Review of a minibinder against an iron-only hydrogenase system regulator

The target is an iron-only hydrogenase system regulator from Sporomusaceae, possibly a single domain of it: MNSTLRIVLGNTERTAEEVISFFRHHVDDFAGLHMEAVETNPQRVGQLIIDVQAPSESVDTAKLRKMLNETGECMFQVDSIEKR

The starting binder has 72 residues: SEEEERELLEDVRRILQKYLNNLKEGKISLEELIERAKRFIERVSAENPPEVARKLEELYEEAVREAEEFVQ

Predicted starting complex, target first:
């Protein structure tokens, strides 16, 4: 059973495609998972929202947020992760 | 609208400041700052009228000037 992890990223010049590529190649937990960019607020520059389809039981979101912030330090900040 | 333009310029300024801070902390090179900022400004400019694109270019030039002065 899968749920959606909604990852909100901020303060970034990267495109959604660049972030998804980074997630796929450098985040073991995301290897092989379906990821999609979600439309963001057109009035705000520098926000990305990525939905990742992951097993429902898989992840402590606080731990994941910390790891992604460390891994992506210079590229983006992770503002939130929600299971949906 | 003028409010939307102001917010966009402020968002861009914040992102350029992040690059400057990363440079000053030794996390990225001057070359990386210039390449990333140029690509970013070009992408945002393409979605905006020429008069806004001119202001975005001014922000880019200002950031690069500050970065170059820091490295000197």
């Amino acid at each position: 059973m899968n749920s959606t992890l909604r990852i909100v990223l901020g303060n970034t010049e990267r495109t959604a495609e660049e972030v998804i590529s980074f997630f796929r190649h450098h985040v073991d937990d995301f290897a092989g998972l379906h990821m999609e960019a979600v439309e963001t607020n057109p009035q705000r520059v520098g926000q990305l929202i990525i939905d990742v389809q992951a097993p429902s039981e898989s992840v402590d979101t606080a731990k994941l947020r910390k790891m992604l912030n460390e891994t992506g330090e210079c590229m983006f900040q992770v503002d939130s992760i929600e299971k949906r | 609208s003028e409010e939307e333009e102001r917010e966009l310029l402020e968002d861009v300024r914040r992102i350029l400041q992040k690059y400057l801070n990363n440079l000053k902390e030794g996390k990225i090179s001057l070359e990386e700052l210039i390449e990333r900022a140029k690509r970013f400004i070009e992408r945002v400019s393409a979605e905006n009228p020429p008069e806004v694109a001119r202001k975005l270019e001014e922000l880019y030039e200002e950031a690069v000037r500050e970065a170059e002065e820091f490295v000197q």

The site consists mainly of three target loops, N11 to T15, R44 to G46 and E73 to F76, which mix charged side chains and exposed backbone with a few nonpolar groups. The binder faces them with its first two helices and the connecting loop. All structures and outcomes here are computed predictions, untested by experiment.

Each step makes swaps in the reference, the best binder so far, and is compared with it. Residues belong to the binder unless marked as the target's.

Step 1 combines Y19->L and N22->R in helix 1 and outperforms the start in silico. Y19 hydrogen-bonds to target E13, which leucine only grazes. N22 hardly reaches target C74, whereas the longer arginine lies against it and hydrogen-bonds to the backbone of target E73. That reach may outweigh the lost bond, though neither swap is isolated. Both carry forward.

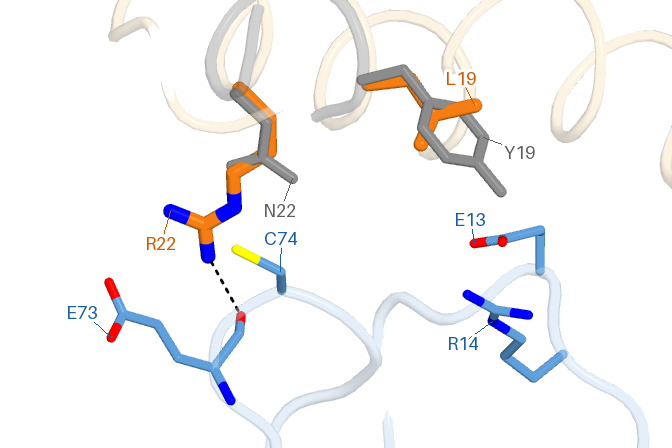
Y19->L and N22->R near target E13, E73 and C74, with old side chains gray, new ones orange and target residues blue. Each close-up shows one of several predicted models, with close polar atoms joined by dashes; a bond that most other predictions lack is treated as absent in the text.

Step 2, F40->H with R43->N in helix 2, underperforms badly in silico. In the reference, F40 rests on target E13 and V45, while R43 bonds to the backbone of target E13 and touches target T15. The variant has no reliable placement, perhaps because a polar ring and a shorter side chain cannot fill those roles.

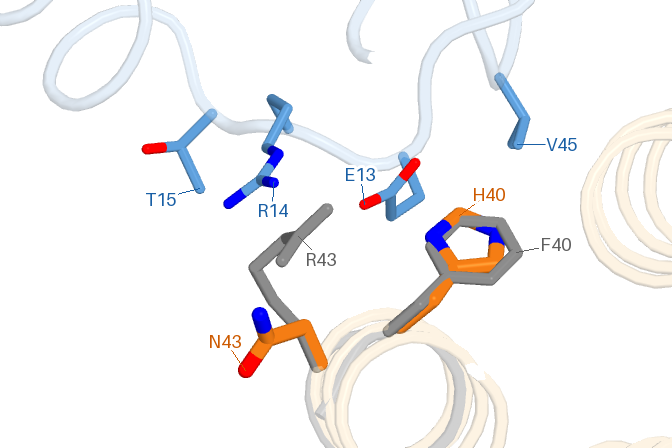
F40->H and R43->N overlaid on the reference pose, beside target E13, T15 and V45.

Step 3 pairs D11->F with F40->A and also underperforms by a wide margin. The swaps remove the salt bridge from helix 1's D11 to target R44 and the ring covering target V45. No convincing complex is predicted, and either loss could be responsible.

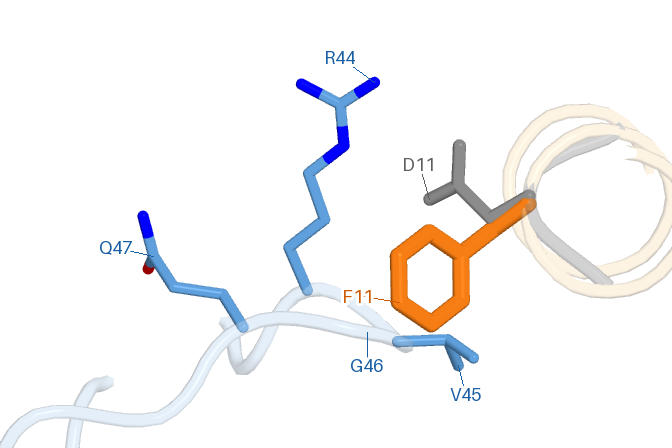
D11->F overlaid on the reference pose, near target R44 and V45.

With R14->E and R36->Y, step 4 falls far below the reference in silico. Glutamate should relieve repulsion between binder R14 and target R44, but tyrosine gives up the salt bridge from helix 2's R36 to target E13. R36 also bonds to the backbone of target C74, so its loss plausibly explains why the binder's position becomes uncertain.

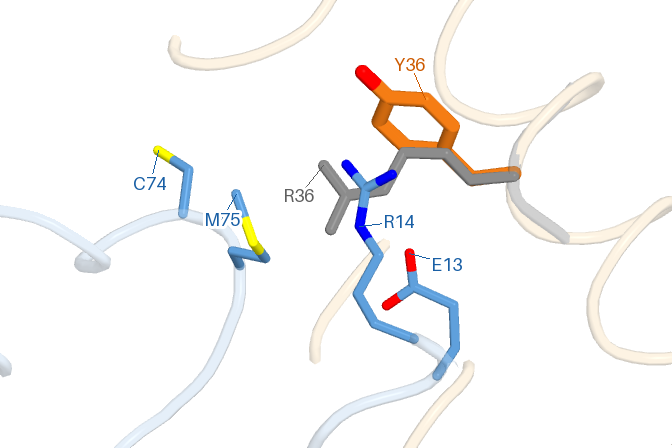
R36->Y on the reference pose, with target E13 and C74.

Step 5 tries I15->R with R36->Y and underperforms heavily, again without a dependable pose. I15, in helix 1, sits among target T12, E13 and V45, where a long charged chain may not fit. The simultaneous loss of R36 obscures its effect.

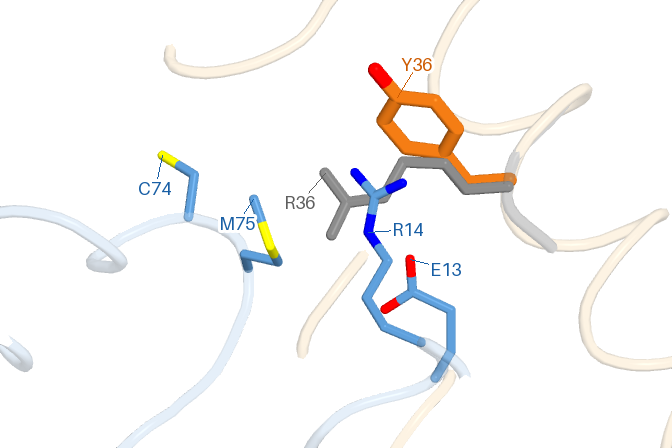
R36->Y superimposed on the reference, near target E13, R14, C74 and M75.

Step 6, R36->H plus F40->N, brings a large drop in silico and no trustworthy docking. Short, mostly neutral histidine is unlikely to keep the salt bridge to target E13, and asparagine offers target V45 little nonpolar surface.

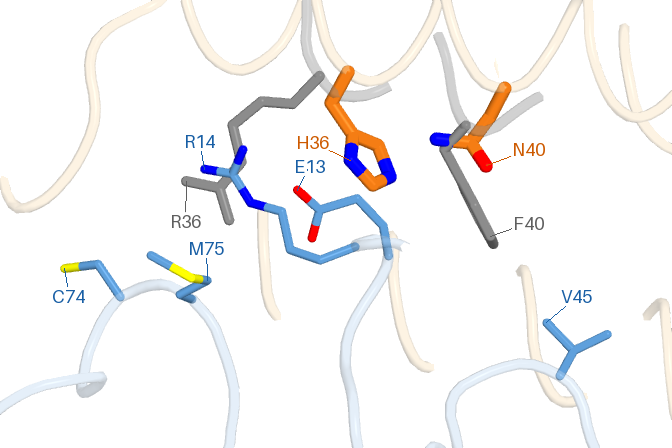
R36->H and F40->N on the reference pose, facing target E13, V45 and C74.

In step 7, R14->T and K27->L together underperform the reference. Threonine removes a positive charge near target R44 and just brushes target N11. In the connecting loop, leucine keeps K27's contact with target C74 but loses its salt bridge to target E73, and K18's bond to the backbone of target N11 also disappears. These losses seem to outweigh any relief from repulsion.

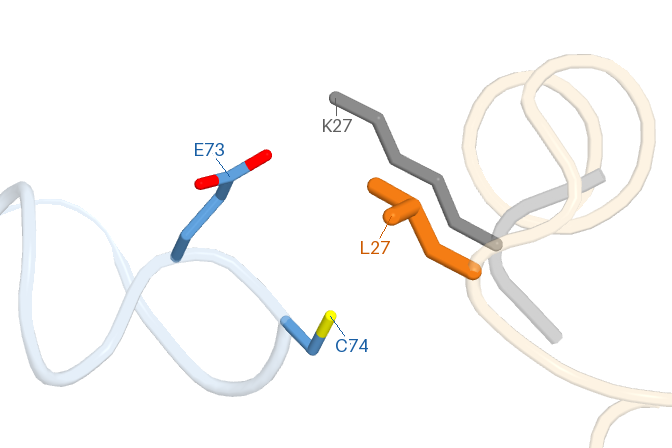
K27->L beside target E73 and C74.

Step 8 introduces R36->W and F40->R, which underperform severely in silico. The charge paired with target E13 becomes a bulky ring, and the ring against target V45 becomes a charge. No clear pose emerges, suggesting that the two roles cannot trade places.

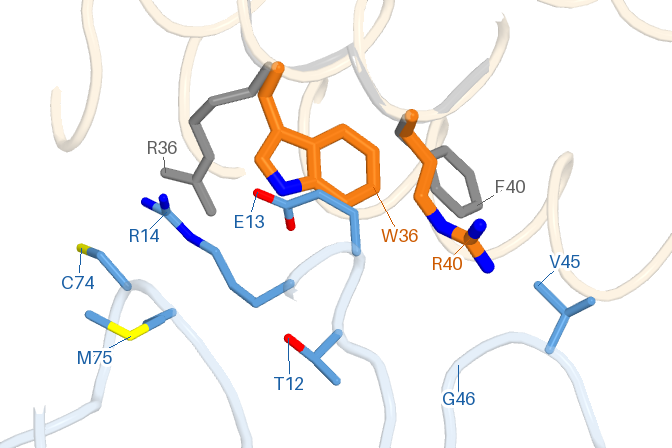
R36->W and F40->R overlaid on the reference, around target E13, R14, V45 and C74.

I15->Y and R43->Y, in step 9, leave the design far behind the reference, with its placement unresolved. Tyrosine may crowd the space I15 occupies by target T12 and E13, or fail to reproduce R43's bond to the target backbone.

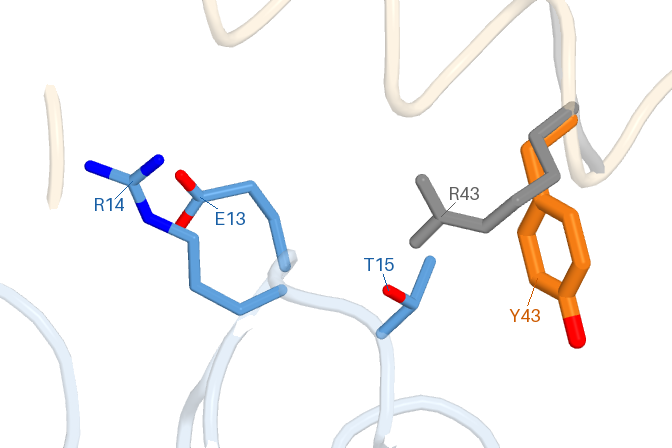
R43->Y on the reference pose, next to target E13, R14 and T15.

Step 10 makes E7->Q and R22->F, and the pair outperforms in silico. E7, in helix 1, has no lasting target contact, while glutamine leans on target R44. Phenylalanine stays against target C74 but forfeits the backbone bond to target E73. Added packing may account for the gain, and both swaps enter the reference.

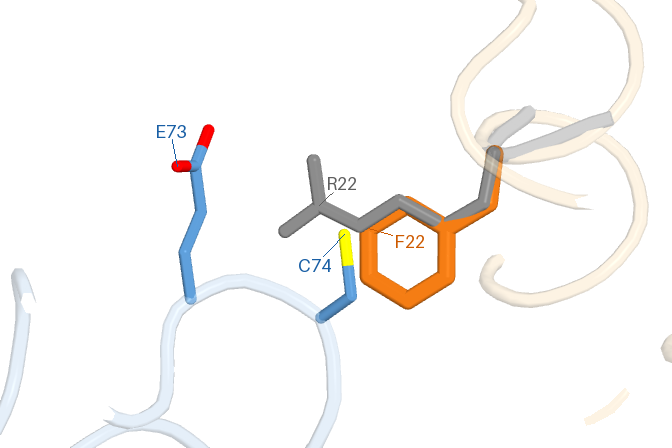
R22->F with target E73 and C74.

Step 11 couples K18->A with F22->R and outperforms that reference in silico. Alanine still touches target N11 but gives up K18's bond to its backbone and a salt bridge to target E13. Where F22 only meets target C74, arginine also lies on target M75 and bonds to the backbones of target N11, E73 and M75. R22 does more than in step 1, possibly because removing a lysine one helical turn away frees room and eases repulsion. Both swaps are kept.

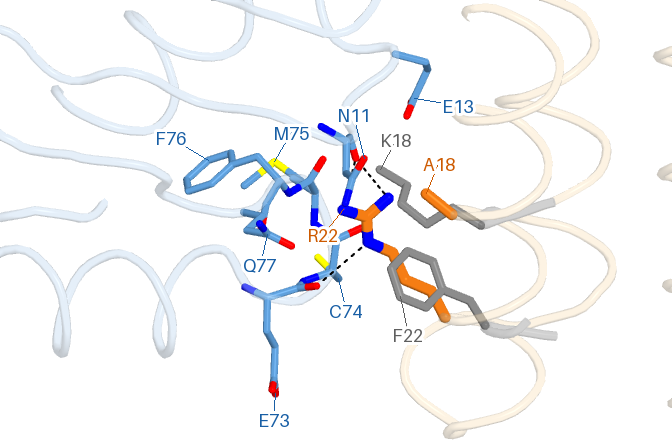
K18->A and F22->R among target N11, E13, E73, C74 and M75.

Step 12, D11->T with I15->Y, underperforms sharply and yields no credible complex. Threonine cannot form the salt bridge to target R44, and tyrosine may be too large for I15's place against target N11, E13 and G46.

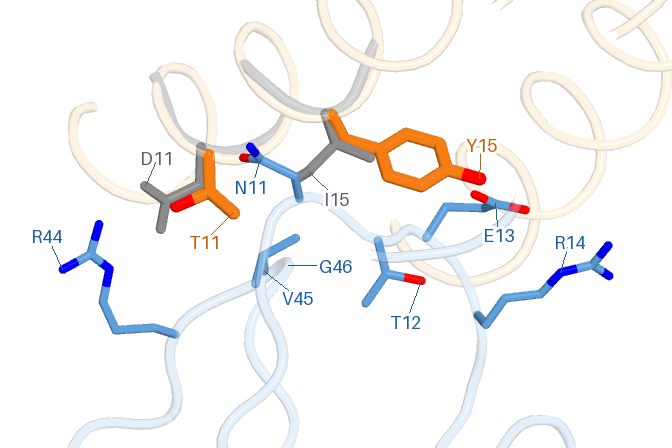
D11->T and I15->Y overlaid on the reference, near target N11, E13, R44 and V45.

F40->S alone, in step 13, is enough to underperform drastically in silico. Without the ring spanning target E13 and V45, the binder has no well-defined position. Small, polar serine probably cannot cover that surface, which fits the poor showing of the earlier pairs that replace F40.

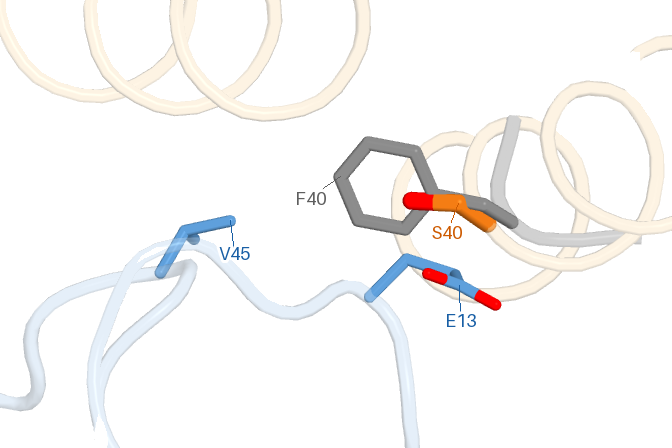
F40->S on the reference pose, with target E13 and V45.

Step 14 combines I15->V and R22->W and roughly matches the reference in silico. Valine keeps contact with target N11 and E13, trading target G46 for target T12. Tryptophan covers target C74 and M75 without arginine's backbone bonds. New packing by Q7, L8 and I28 may compensate, but neither swap is retained.

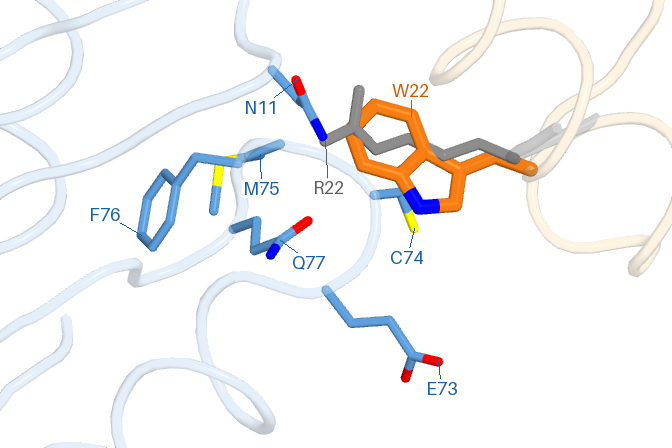
R22->W near target N11, C74 and M75.

Step 15 is the single swap I15->T, which outperforms in silico and joins the reference. Threonine touches only target E13, leaving target N11 and G46. Q7 returns to target R44 and D11 regains a bond to the backbone of target V45, while R22 loses its bond to target M75. A smaller, more polar side chain may let helix 1 settle better here, although its own contacts do not explain the gain.

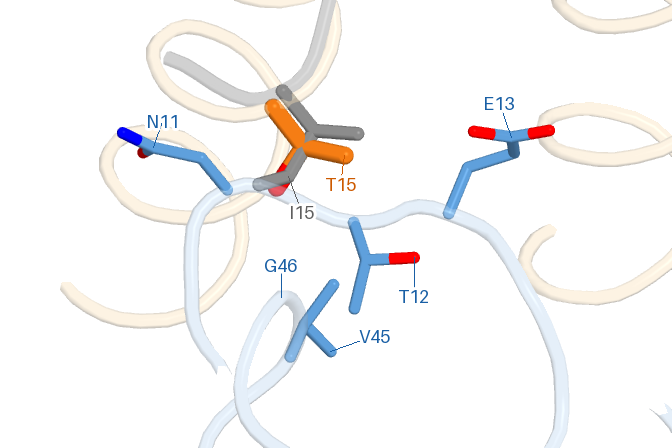
I15->T amid target N11, E13, V45 and G46.

Step 16 applies I28->V and R36->G and underperforms greatly. Loop position 28 only skims target C74 either way. Glycine loses R36's salt bridge to target E13 and its bond to the backbone of target C74, making it the likelier cause. A new salt bridge from R22 to target E13 does not rescue the design.

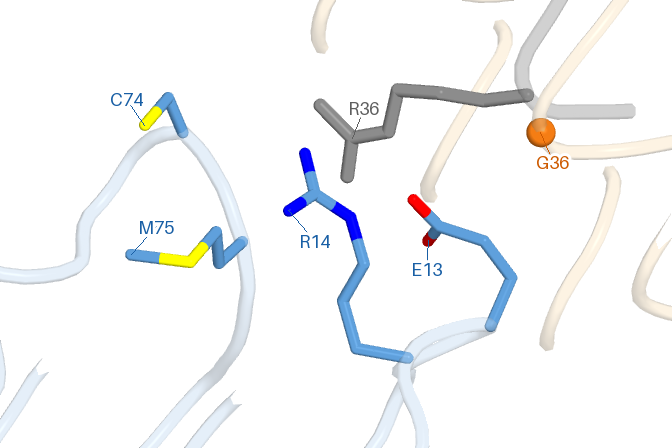
R36->G beside target E13, R14 and C74.

With Q7->W and L19->N, step 17 lands far below the reference in silico and cannot be placed reliably. Tryptophan adds bulk where Q7 meets target R44, and asparagine replaces leucine's nonpolar contact with target E13. Either could be at fault.

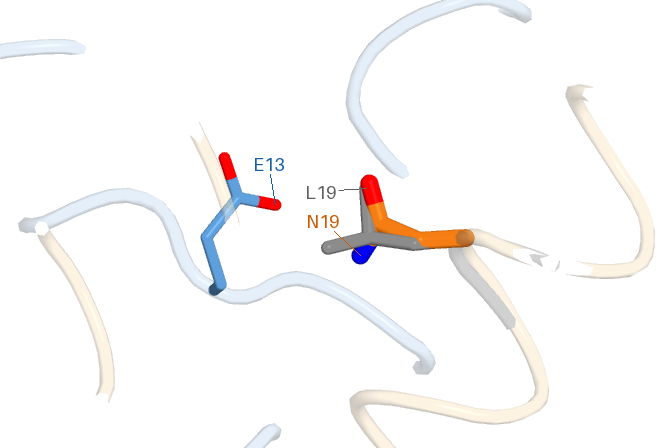
L19->N on the reference pose, next to target E13.

Step 18, D11->S, comes out about level in silico. Serine loses the salt bridge but touches target R44 and V45 and bonds to the backbones of target Q43 and V45. L8 and R22 also gain bonds to the target backbone, which may help offset the missing charge. The reference keeps D11.

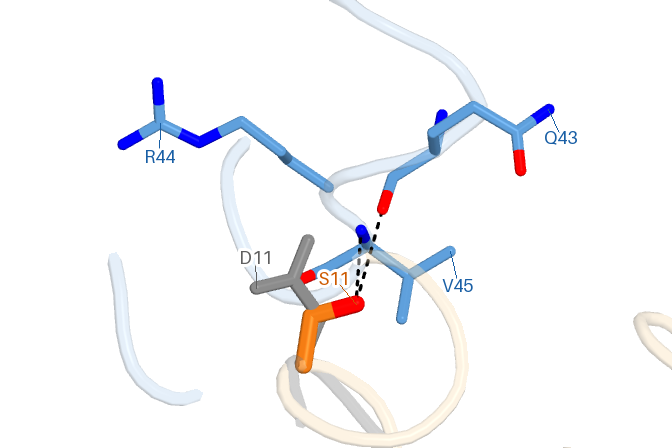
D11->S with target Q43, R44 and V45.

Step 19, D11->Y, underperforms by a large margin in silico, with no settled pose. Tyrosine replaces the side chain that pairs with target R44 and bonds to the backbone of target V45. Since uncharged serine is tolerated, bulk is a likelier cause than lost charge.

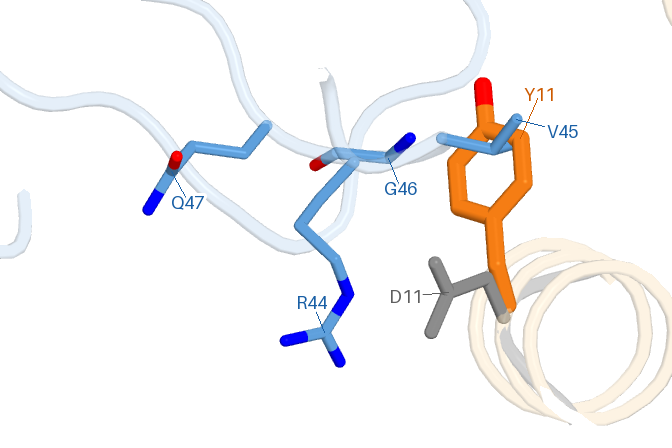
D11->Y overlaid on the reference pose, near target R44, V45 and G46.

The best design is the reference from step 15. It carries E7->Q, I15->T, K18->A, Y19->L and N22->R, far outperforms the start in silico and has a confidently predicted interface: SEEEERQLLEDVRRTLQALLNRLKEGKISLEELIERAKRFIERVSAENPPEVARKLEELYEEAVREAEEFVQ

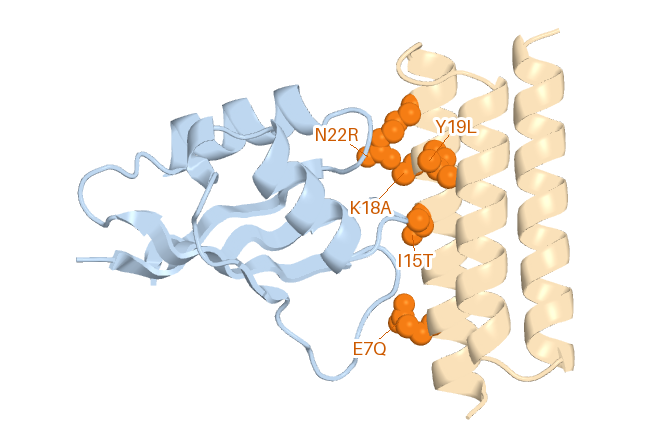
The final complex, with the target pale blue, the binder pale orange and side chains that differ from the start as orange spheres.

The predictions favor a helix 2 that keeps phenylalanine at 40 across target E13 and V45, and arginine at 36 to pair with target E13 and reach the backbone of target C74. Every variant replacing either does much worse, though only F40 is tested alone. Paired swaps also support keeping R43 for the backbone of target E13 and K27 for the charge of target E73.

On helix 1, they favor compact polar residues, aspartate or serine at 11 and threonine at 15, flanked in the best design by Q7 and L19. Position 22 appears to need a large side chain reaching target C74. Aromatics are tolerated there, while arginine, with alanine at 18, links the backbones of two target loops. The changes to avoid are aromatic bulk at 11, small or polar replacements at 40 and, on the evidence of paired swaps, large side chains at 15 or loss of arginine at 36.